A glutamate on a helix of the target sat between two antibody arginines, one from each chain, and formed a salt bridge with both. The target was a DUF2007 domain-containing protein from Flavobacterium, possibly a single domain of it, and the binder was an antibody Fv.

Target sequence: MRYAISYDSVQEFVLEHDLKENNIIVLHPHDYDVVAAEFADENNITIYRSFQILGISVVEDTADEVKKNHISVMELAAS

Starting design: VH: QVQLVQSGAEVKKPGASVKVSCKASGYNFLRSALHWVRQAPGQGLEWMGRIIVLNANTKYAPRLQDRVTMTRDTSTSTVYMELSSLRSEDTAVYYCARGVILSGLDYWGQGTTVTVSS VL: DVVMTQSPLSLPVTLGQPASISCKSSQSLLDADGDNLLHWFQQRPGQSPRRLIYKASTRSSGVPDRFSGSGSGTDFTLKISRVEAEDVGVYYCMQSFDMPRTFGQGTRLEIK

Folding the sequences together gives this model.
């Protein structure tokens, strides 16, 4: 399947769903690694902890709840 | 109402560059993506690339990536497409269009005719 | 690149009769959420393209209900139930599944 989670598709997902700062994108570990690597390469940086795409935090699923090729969105509690 | 208004027609010689503008109105420009699509006379549509307005991130068609540059000016709600090293086969109508993955290209500019002739 | 193949390339139709345009992709356009990332555009003579249908079957606002889209995966169809004179033009399918975005060759609809 050619529709893979990528830096490009996550950026358009943020726009499509009108995500805001209180949202978090959660990705399958494989997809997270792909997106993180592409983000780092395109922005000429090294990622040590976390990163944001268009102001939206992107994190790795550690609970085995997000399938490959799926994007999950969490909402943070109001602070 | 969503509107995409493009700059006027251009006549260029081979080897020159052209820069076409697309001014957006009637929606949240910053939270959008704009695409450029061209159409040679009597031919179909060719996707050239896309810019994410908020961060200026671009993706270009591989056939054009050495010659195309897309930029934006947030203060004027305008996107630009620059094509360098022009050839006669670059003669076309150039369209800007708004869209993301699920929407396709939902609104189009009026088109800008670029003629490349020796 | 995803190859989009339209048929027929030329479609003469009698006013009031139905028309059907096929679009086939070289790979599935069905995403993980079940959306088909296939869109239809109409280009009337001398005009910019306009979106008719997005996600294979969702009609754009202001598009007459005589236009409908169907299909899934690799095979898609645009139908016009009763062709009117204003429907003359070229129809394009486009996929947004992958980069680069790609269009079909276009189908020229004419009144015979």
């Amino acid at each position: 399947m050619r529709y893979a989670i990528s830096y490009d598709s996550v950026q358009e997902f943020v726009l499509e769903h009108d995500l805001k700062e209180n949202n978090i994108i959660v990705l399958h570990p494989h997809d997270y690694d792909v997106v993180a690597a592409e983000f780092a390469d395109e922005n000429n940086i090294t990622i040590y902890r976390s990163f944001q795409i268009l102001g939206i935090s992107v994190v790795e699923d550690t609970a085995d709840e997000v399938k490959k090729n799926h994007i999950s969105v969490m909402e943070l509690a109001a602070s | 109402q969503v509107q995409l208004v493009q700059s006027g027609a251009e006549v260029k010689k081979p080897g020159a560059s052209v820069k076409v503008s697309c001014k957006a109105s009637g929606y949240n420009f910053l939270r959008s993506a704009l695409h450029w699509v061209r159409q040679a006379p009597g031919q179909g549509l060719e996707w050239m690339g896309r810019i994410i307005v908020l961060n200026a991130n671009t993706k270009y068609a591989p056939r054009l990536q050495d010659r195309v540059t897309m930029t934006r000016d947030t203060s004027t709600s305008t996107v630009y497409m620059e094509l360098s090293s022009l050839r006669s086969e670059d003669t076309a109508v150039y369209y800007c269009a708004r869209g993301v993955i699920l929407s396709g290209l939902d609104y189009w500019g009026q088109g800008t005719t670029v003629t490349v002739s020796s | 690149d995803v190859v989009m193949t339209q048929s027929p390339l030329s479609l003469p139709v009698t006013l009031g009769q139905p028309a059907s345009i096929s679009c086939k992709s070289s790979q599935s356009l069905l995403d993980a959420d079940g959306d088909n990332l296939l869109h239809w555009f109409q280009q009337r003579p001398g005009q910019s393209p306009r979106r008719l249908i997005y996600k294979a079957s969702t009609r754009s606002s202001g598009v007459p209900d005589r236009f409908s889209g169907s299909g899934s995966g690799t095979d898609f169809t645009l139908k016009i139930s009763r062709v009117e004179a204003e429907d003359v033009g070229v129809y394009y399918c486009m996929q947004s599944f992958d980069m680069p975005r790609t269009f079909g060759q276009g189908t020229r609809l004419e009144i015979k």

With each chain numbered sequentially, that glutamate was target Glu12, and its partners were heavy-chain Arg50 and light-chain Arg101. All structures and effects on binding here were a prediction model's estimates, presumably sensible but never measured.

## Round 1

Heavy-chain A33W was paired with light-chain F97M. The alanine had grazed target Leu15, and the phenylalanine had rested against target Arg2 and Tyr3. The predicted affinity of this variant trailed far behind that of the start.

The model could not place the antibody reliably. Crowding by tryptophan or loss of the phenylalanine ring could have been responsible.

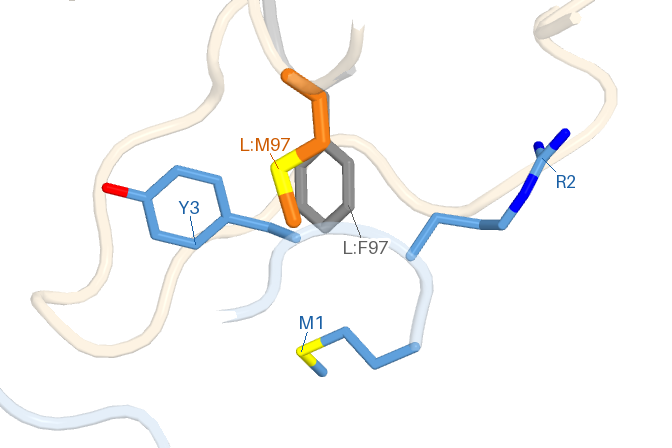
Light-chain F97M laid onto the earlier pose, with the old side chain in gray, the new one in orange, and target Met1, Arg2 and Tyr3 in blue. In every panel, a dashed line is a polar contact in that particular model; a bond that most other predictions lack is treated as absent in the text.

## Round 2

Heavy-chain I52G and I101V shortened two isoleucines. The first had contacted target Gln11, Leu15 and Leu54; the second had touched target Ser9 and Glu12, with a backbone hydrogen bond to the latter. The computed consequence was much worse binding.

No dependable complex emerged. Both changes removed nonpolar surface, which may have loosened the fit along the helix.

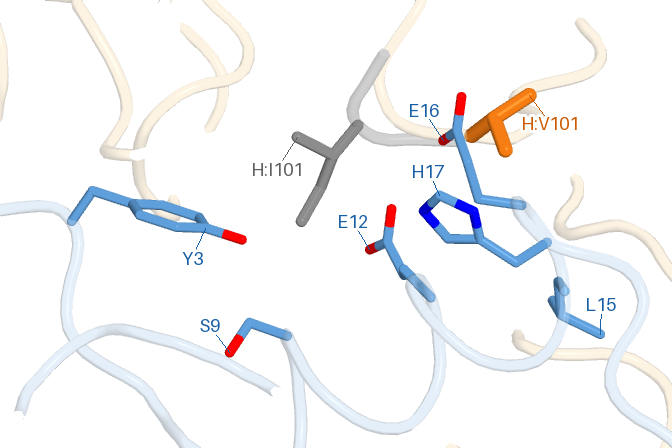
Heavy-chain I101V laid onto the earlier pose, near target Ser9, Glu12 and Glu16.

## Round 3

Heavy-chain V100N replaced a valine lying against target Leu15 and Glu16, and light-chain L30K a leucine that brushed target Met1. Incorporating both was predicted to reduce affinity sharply.

The binding geometry was left uncertain. An amide may have suited target Leu15 poorly, or the lysine may have been unwelcome near target Arg2.

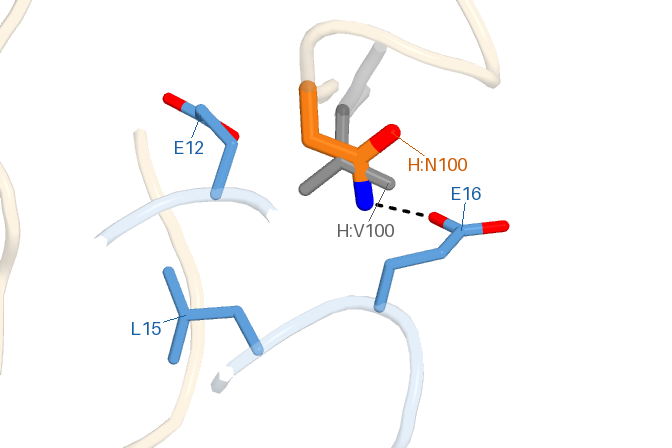
Heavy-chain V100N with target Glu12, Leu15 and Glu16.

## Round 4

Heavy-chain S32Y came with light-chain F97W. The serine had only just reached target Leu15, while the phenylalanine had leaned on target Arg2 and Tyr3. Given these changes, the model expected greatly diminished binding relative to the start.

It found no trustworthy arrangement, perhaps because one or both larger side chains lacked room.

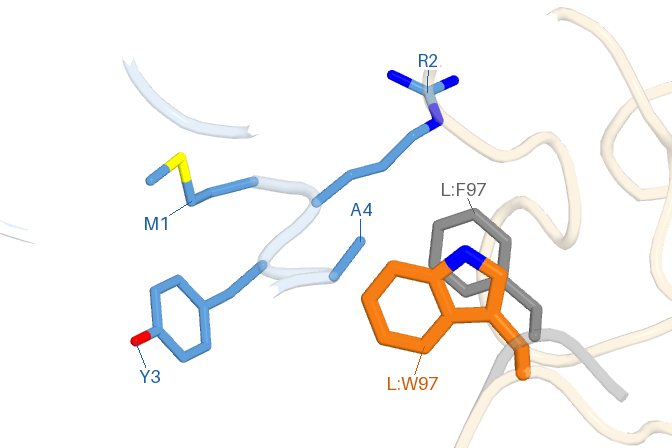
Light-chain F97W beside target Met1, Arg2, Tyr3 and Ala4.

## Round 5

Heavy-chain N57Y and V100T were made together. The asparagine had hydrogen-bonded to target Gln11 and Glu42, and the valine had sat against target Leu15 and Glu16. The modelled affinity conferred by the pair exceeded that of the start, and both changes were carried forward.

Heavy-chain Tyr57 spread across target Tyr7, Asp8, Gln11 and Glu42, and heavy-chain Thr100 hydrogen-bonded to target Glu16. Heavy-chain Lys59 lost its salt bridge to target Asp8. The broad ring, the new hydrogen bond or both presumably outweighed the lost contacts.

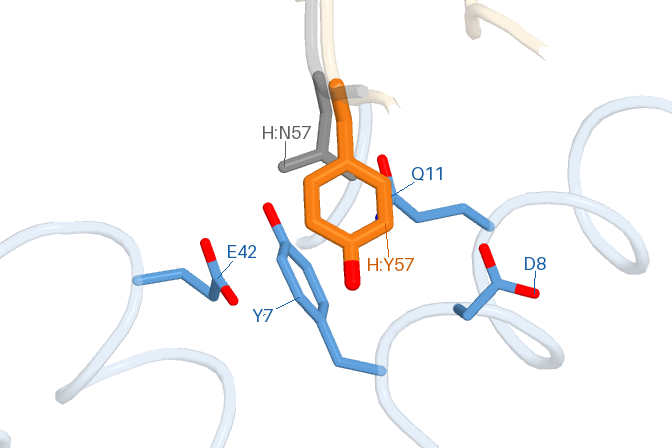
Heavy-chain N57Y among target Tyr7, Asp8, Gln11 and Glu42.

## Round 6

Heavy-chain R50S replaced the arginine bridging target Asp8 and Glu12, and heavy-chain Y57D the ring covering target Tyr7, Asp8, Gln11 and Glu42. Predicted binding worsened greatly against the best design so far.

No reliable pose was obtained. Removing a positive charge and adding a negative one probably made a poor match for this acidic patch.

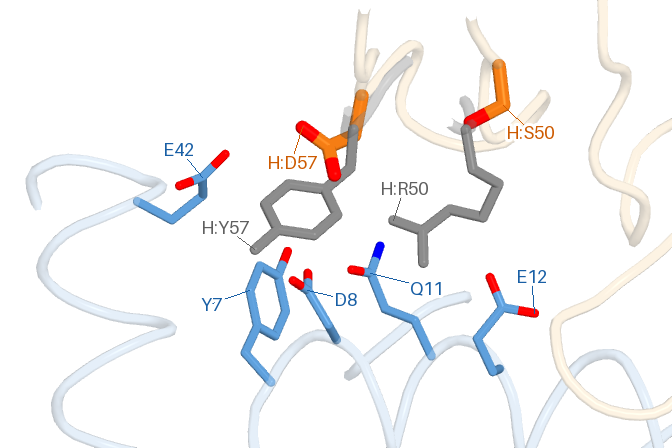
Heavy-chain Y57D and R50S with target Tyr7, Asp8, Gln11, Glu12 and Glu42.

## Round 7

Heavy-chain A33L enlarged the alanine at the edge of target Leu15. Heavy-chain Y57F took the hydroxyl from the ring touching target Tyr7, Asp8, Gln11 and Glu42. Incorporating them was expected to cut affinity severely.

The complex could not be modelled with confidence. Alongside round 1, this suggested little room at heavy-chain position 33, although the missing hydroxyl could also have mattered.

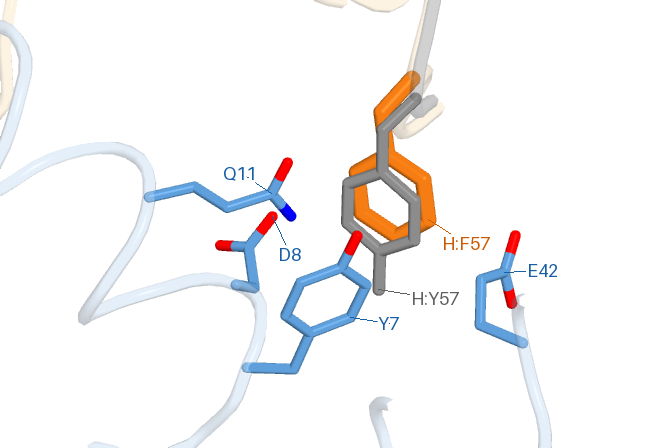
Heavy-chain Y57F with target Tyr7, Asp8, Gln11 and Glu42.

## Round 8

Heavy-chain L54M altered a leucine in contact with target Leu54, and light-chain A32G an alanine skimming target Arg2, Asn69 and His70. Given the pair, the model expected essentially unaltered binding, and the variant was not kept.

The methionine preserved the nonpolar contact, the glycine backbone hydrogen-bonded to target His70, and light-chain Asp31 settled against target Tyr3. These small adjustments apparently added little.

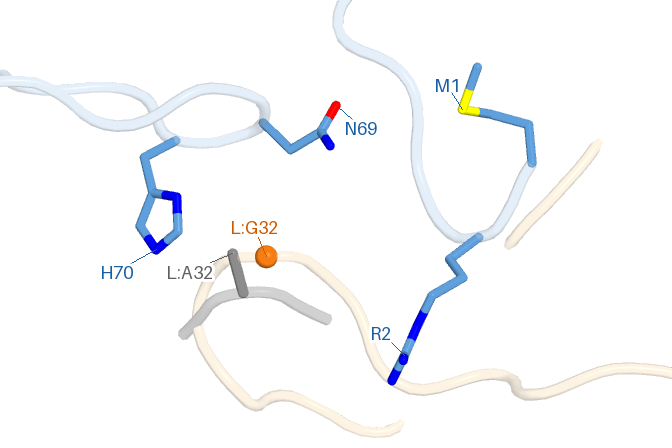
Light-chain A32G near target Met1, Arg2, Asn69 and His70.

## Round 9

Heavy-chain R50L was combined with light-chain L30I. The arginine had formed salt bridges with target Asp8 and Glu12, whereas the light-chain leucine had scarcely met target Met1. The computed affinity fell far short of that of the best design so far.

The model settled on no clear pose. Loss of the salt bridges seemed the likelier cause, since leucine cannot compensate the charge of carboxylates.

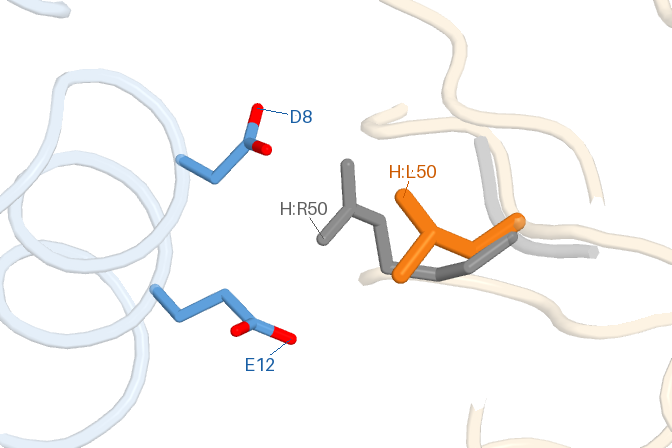
Heavy-chain R50L with target Asp8 and Glu12.

## Round 10

Light-chain L30W and A32M enlarged two residues with only faint contacts, the leucine to target Met1 and the alanine to target Arg2, Asn69 and His70. In the prediction, binding held roughly steady, and neither change was retained.

The tryptophan still only grazed target Met1, while the methionine lay against target His70. This edge of the interface seemed to have space to spare.

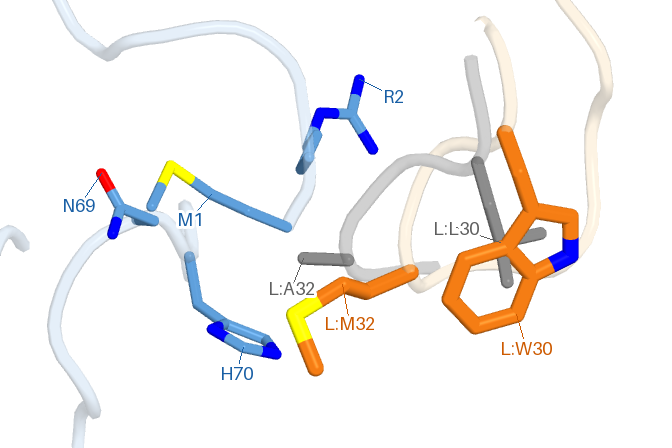
Light-chain A32M and L30W with target Met1, Arg2, Asn69 and His70.

## Round 11

Heavy-chain R50Y and Y57W replaced the arginine paired with target Asp8 and Glu12 and the tyrosine spanning target Tyr7, Asp8, Gln11 and Glu42. Introducing these aromatics was predicted to lower affinity by a wide margin.

The antibody's placement was unresolved. Tyrosine probably could not stand in for a positive charge, and the tryptophan may have added crowding.

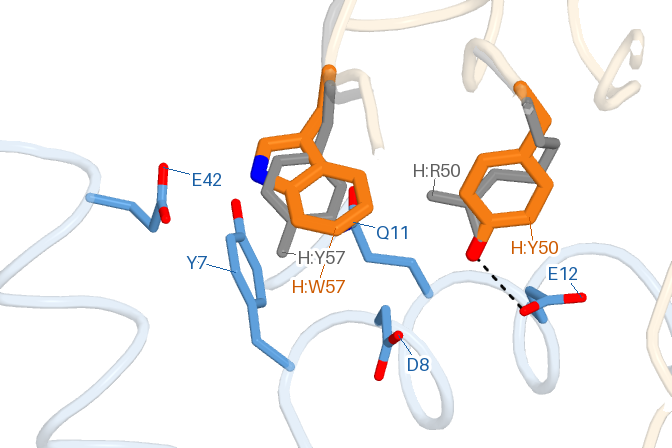
Heavy-chain Y57W and R50Y with target Tyr7, Asp8, Gln11, Glu12 and Glu42.

## Round 12

Heavy-chain I52H changed the isoleucine touching target Gln11, Leu15 and Leu54, and light-chain D31W an aspartate with no consistent target contact. From these changes, the model expected much weaker binding.

The histidine hydrogen-bonded to target Gln11 and Glu12 and touched target Leu15, and the tryptophan reached target Ser9. The added contacts did not explain the result, though burying a polar ring in place of isoleucine may have been costly.

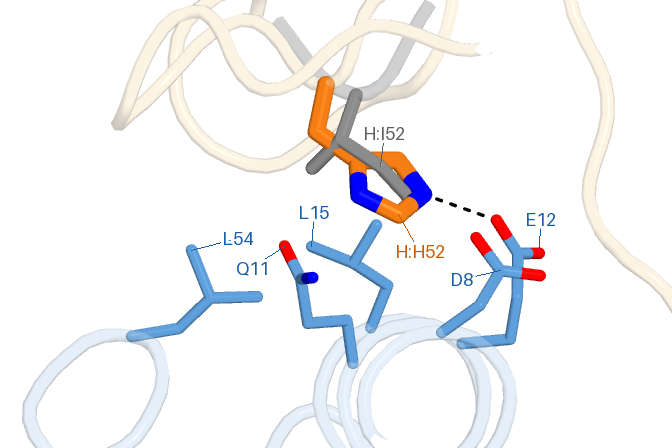
Heavy-chain I52H among target Gln11, Glu12, Leu15 and Leu54.

## Round 13

Light-chain L30V and A32S altered the leucine bordering target Met1 and the alanine bordering target Arg2, Asn69 and His70. The predicted affinity about equalled that of the best design so far, which stayed in place.

The valine made no lasting contact, the serine hydrogen-bonded to the backbone of target Asn69, and light-chain Asp31 met target Tyr3. A hydrogen bond at the rim may have done little more than replace one to water.

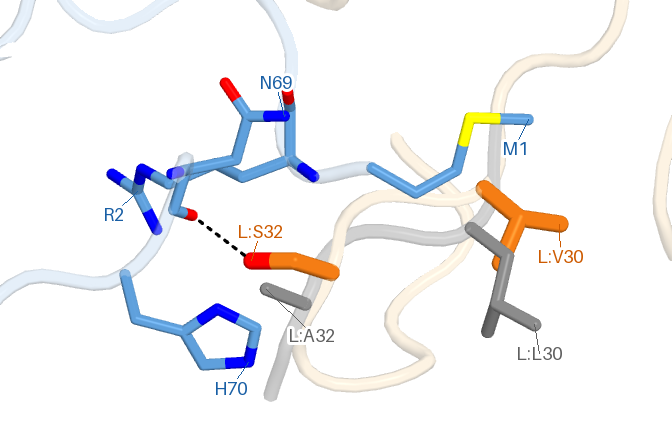
Light-chain A32S and L30V with target Met1, Arg2, Asn69 and His70.

## Round 14

Heavy-chain L54M was paired with heavy-chain T100Y. The leucine had touched target Leu54, and the threonine had hydrogen-bonded to target Glu16. The modelled consequence was improved binding, and both changes were carried forward.

Heavy-chain Met54 stayed against target Leu54, heavy-chain Tyr100 covered target Leu15 and Glu16, and heavy-chain Ser103 gained backbone and side-chain hydrogen bonds to target Glu16. Because the methionine had appeared in a neutral variant in round 8, fuller packing by tyrosine was a plausible reason, although neither change was tested alone.

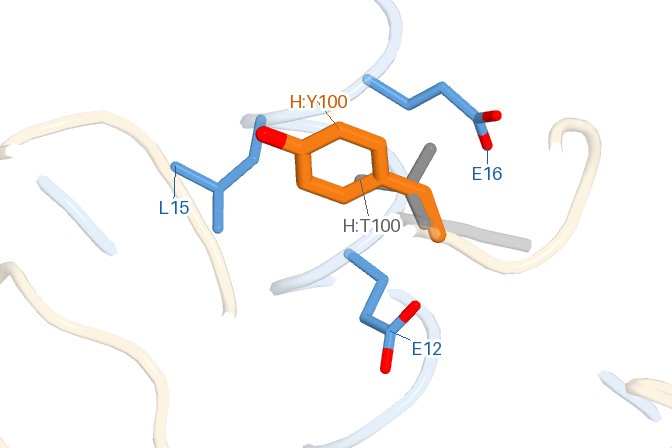
Heavy-chain T100Y with target Glu12, Leu15 and Glu16.

## Round 15

Heavy-chain Y100L replaced the ring lying on target Leu15 and Glu16, and light-chain P100L a proline without a regular target contact. Incorporating both was predicted to raise affinity, and this became the best design so far.

Heavy-chain Leu100 contacted target Glu12 as well as Leu15 and Glu16. Light-chain Leu100 found no steady partner, but light-chain Met99 reached target Asp8, and the backbones of light-chain Ala32 and target Met1 formed a hydrogen bond. Heavy-chain Arg31 also met target Leu15, while heavy-chain Lys59, Ile101 and Ser103 each gave up some contact. The gain may have come from a closer fit on the helix, a shifted light-chain loop or both.

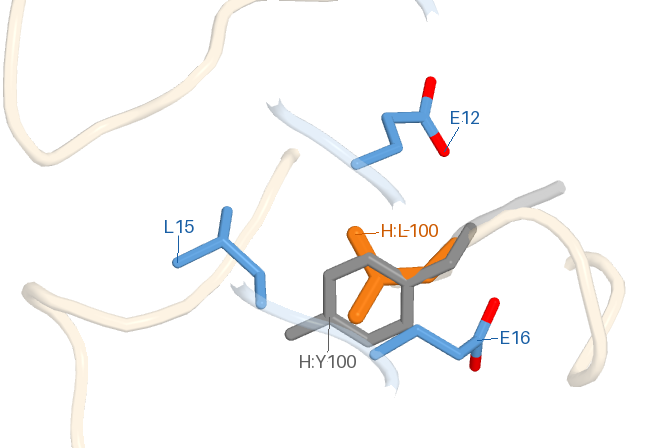
Heavy-chain Y100L with target Glu12, Leu15 and Glu16.

## Round 16

Heavy-chain S32R came with light-chain R101F. The serine had brushed target Leu15, and the arginine had formed a salt bridge with target Glu12. Given these changes, the model expected strongly diminished binding.

Neither new side chain engaged the target consistently. Target Glu12 also lost its contact with heavy-chain Leu100 and its hydrogen bond to the heavy-chain Ile101 backbone. A regained salt bridge between heavy-chain Lys59 and target Asp8 apparently could not offset this disruption.

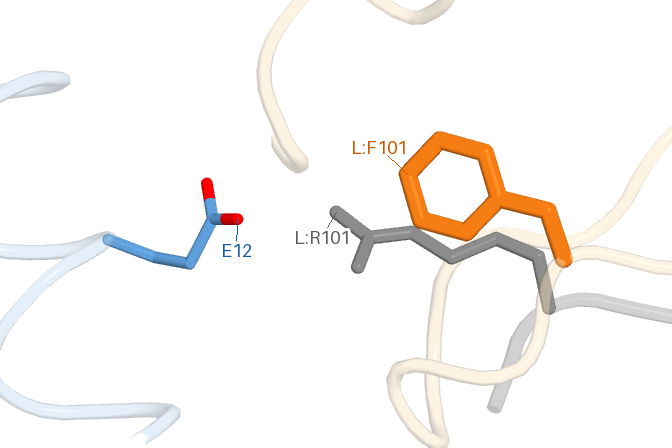
Light-chain R101F with target Glu12.

## Round 17

Heavy-chain R31E and S103P were made together. The arginine had touched target Leu15, paired with target Asp18 and hydrogen-bonded to the target Leu19 backbone, close to the like charge of target Lys20. The serine had grazed target Glu16. The computed affinity lagged far behind that of the best design so far.

Heavy-chain Glu31 now faced target Asp18, probably repelling it. The proline made no stable contact, and the heavy-chain Ile101 backbone lost its hydrogen bond to target Glu16, perhaps through distortion of the loop. Light-chain Phe97 gained a contact with target Met1.

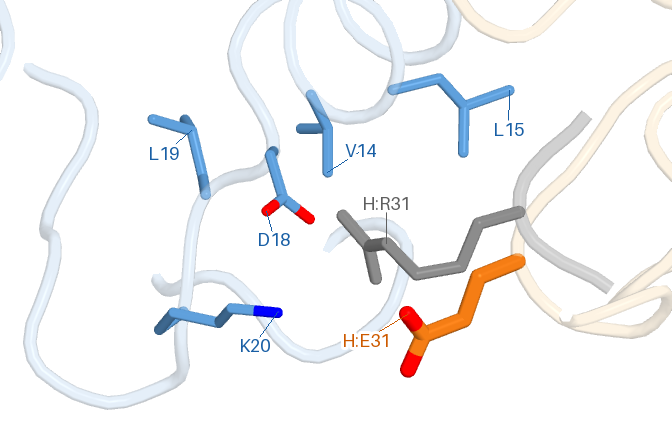
Heavy-chain R31E near target Leu15, Asp18, Leu19 and Lys20.

## Round 18

Heavy-chain R50K and light-chain D33N both altered salt-bridging residues, the arginine paired with target Asp8 and Glu12 and the aspartate with target Arg2. Predicted binding held about level, and neither change was adopted.

The lysine kept both bridges, suggesting that charge mattered more there than arginine's shape. The asparagine lost hold of the target, and light-chain Ala32 and Met99 shed contacts. In possible compensation, heavy-chain Tyr57 hydrogen-bonded to target Asp8 and heavy-chain Ile101 touched target Ser9.

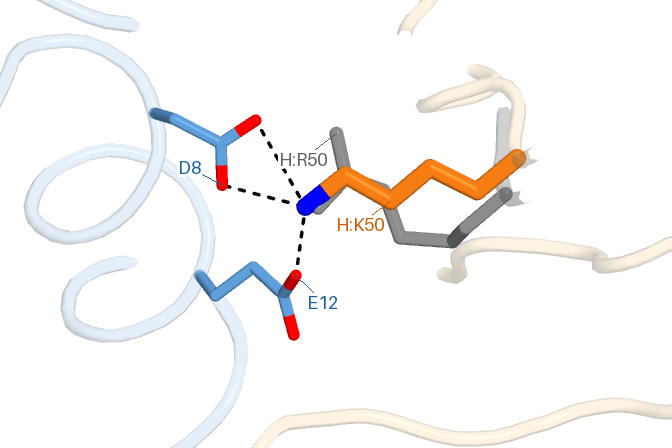
Heavy-chain R50K with target Asp8 and Glu12.

## The final design

The best design overall came from round 15, with predicted binding far better than the start's and a confidently modelled interface. It carried heavy-chain L54M, N57Y and V100L and light-chain P100L.

Final sequence: VH: QVQLVQSGAEVKKPGASVKVSCKASGYNFLRSALHWVRQAPGQGLEWMGRIIVMNAYTKYAPRLQDRVTMTRDTSTSTVYMELSSLRSEDTAVYYCARGLILSGLDYWGQGTTVTVSS VL: DVVMTQSPLSLPVTLGQPASISCKSSQSLLDADGDNLLHWFQQRPGQSPRRLIYKASTRSSGVPDRFSGSGSGTDFTLKISRVEAEDVGVYYCMQSFDMLRTFGQGTRLEIK

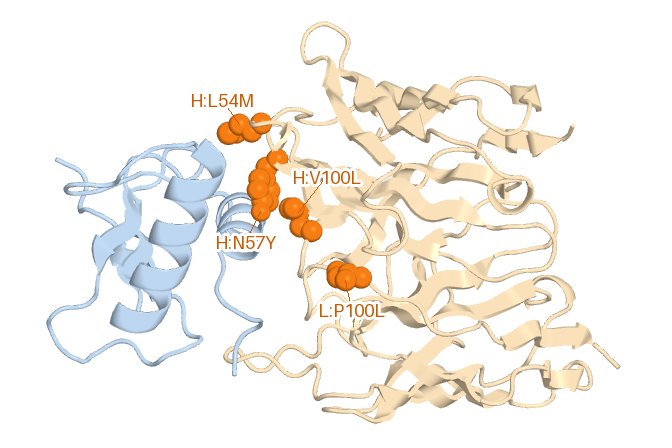
The whole final complex, with the target in pale blue, the binder in pale orange and the side chains that differ from the start as orange spheres.

## What this target wants

The predictions favored positive charges along the target's acidic face: arginine or lysine at heavy-chain position 50 for target Asp8 and Glu12, light-chain Arg101 for target Glu12, and heavy-chain Arg31 for target Asp18. The backbone of heavy-chain Ile101 and Leu102 added hydrogen bonds to target Glu12 and Glu16.

Around these, they favored tyrosine at heavy-chain position 57, leucine at heavy-chain position 100, isoleucine at heavy-chain position 52, and methionine or leucine facing target Leu54. Light-chain Phe97 covered target Arg2 and Tyr3, and light-chain Met99 lay along the helix. Light-chain positions 30 and 32 accepted several uncharged side chains without predicted gain.

The predictions argued against removing or reversing those positive charges, enlarging heavy-chain Ser32 or Ala33, replacing heavy-chain Ile52 or light-chain Phe97, and placing asparagine at heavy-chain position 100 or proline at heavy-chain position 103. Because changes always came in pairs, each single-position preference remained an inference.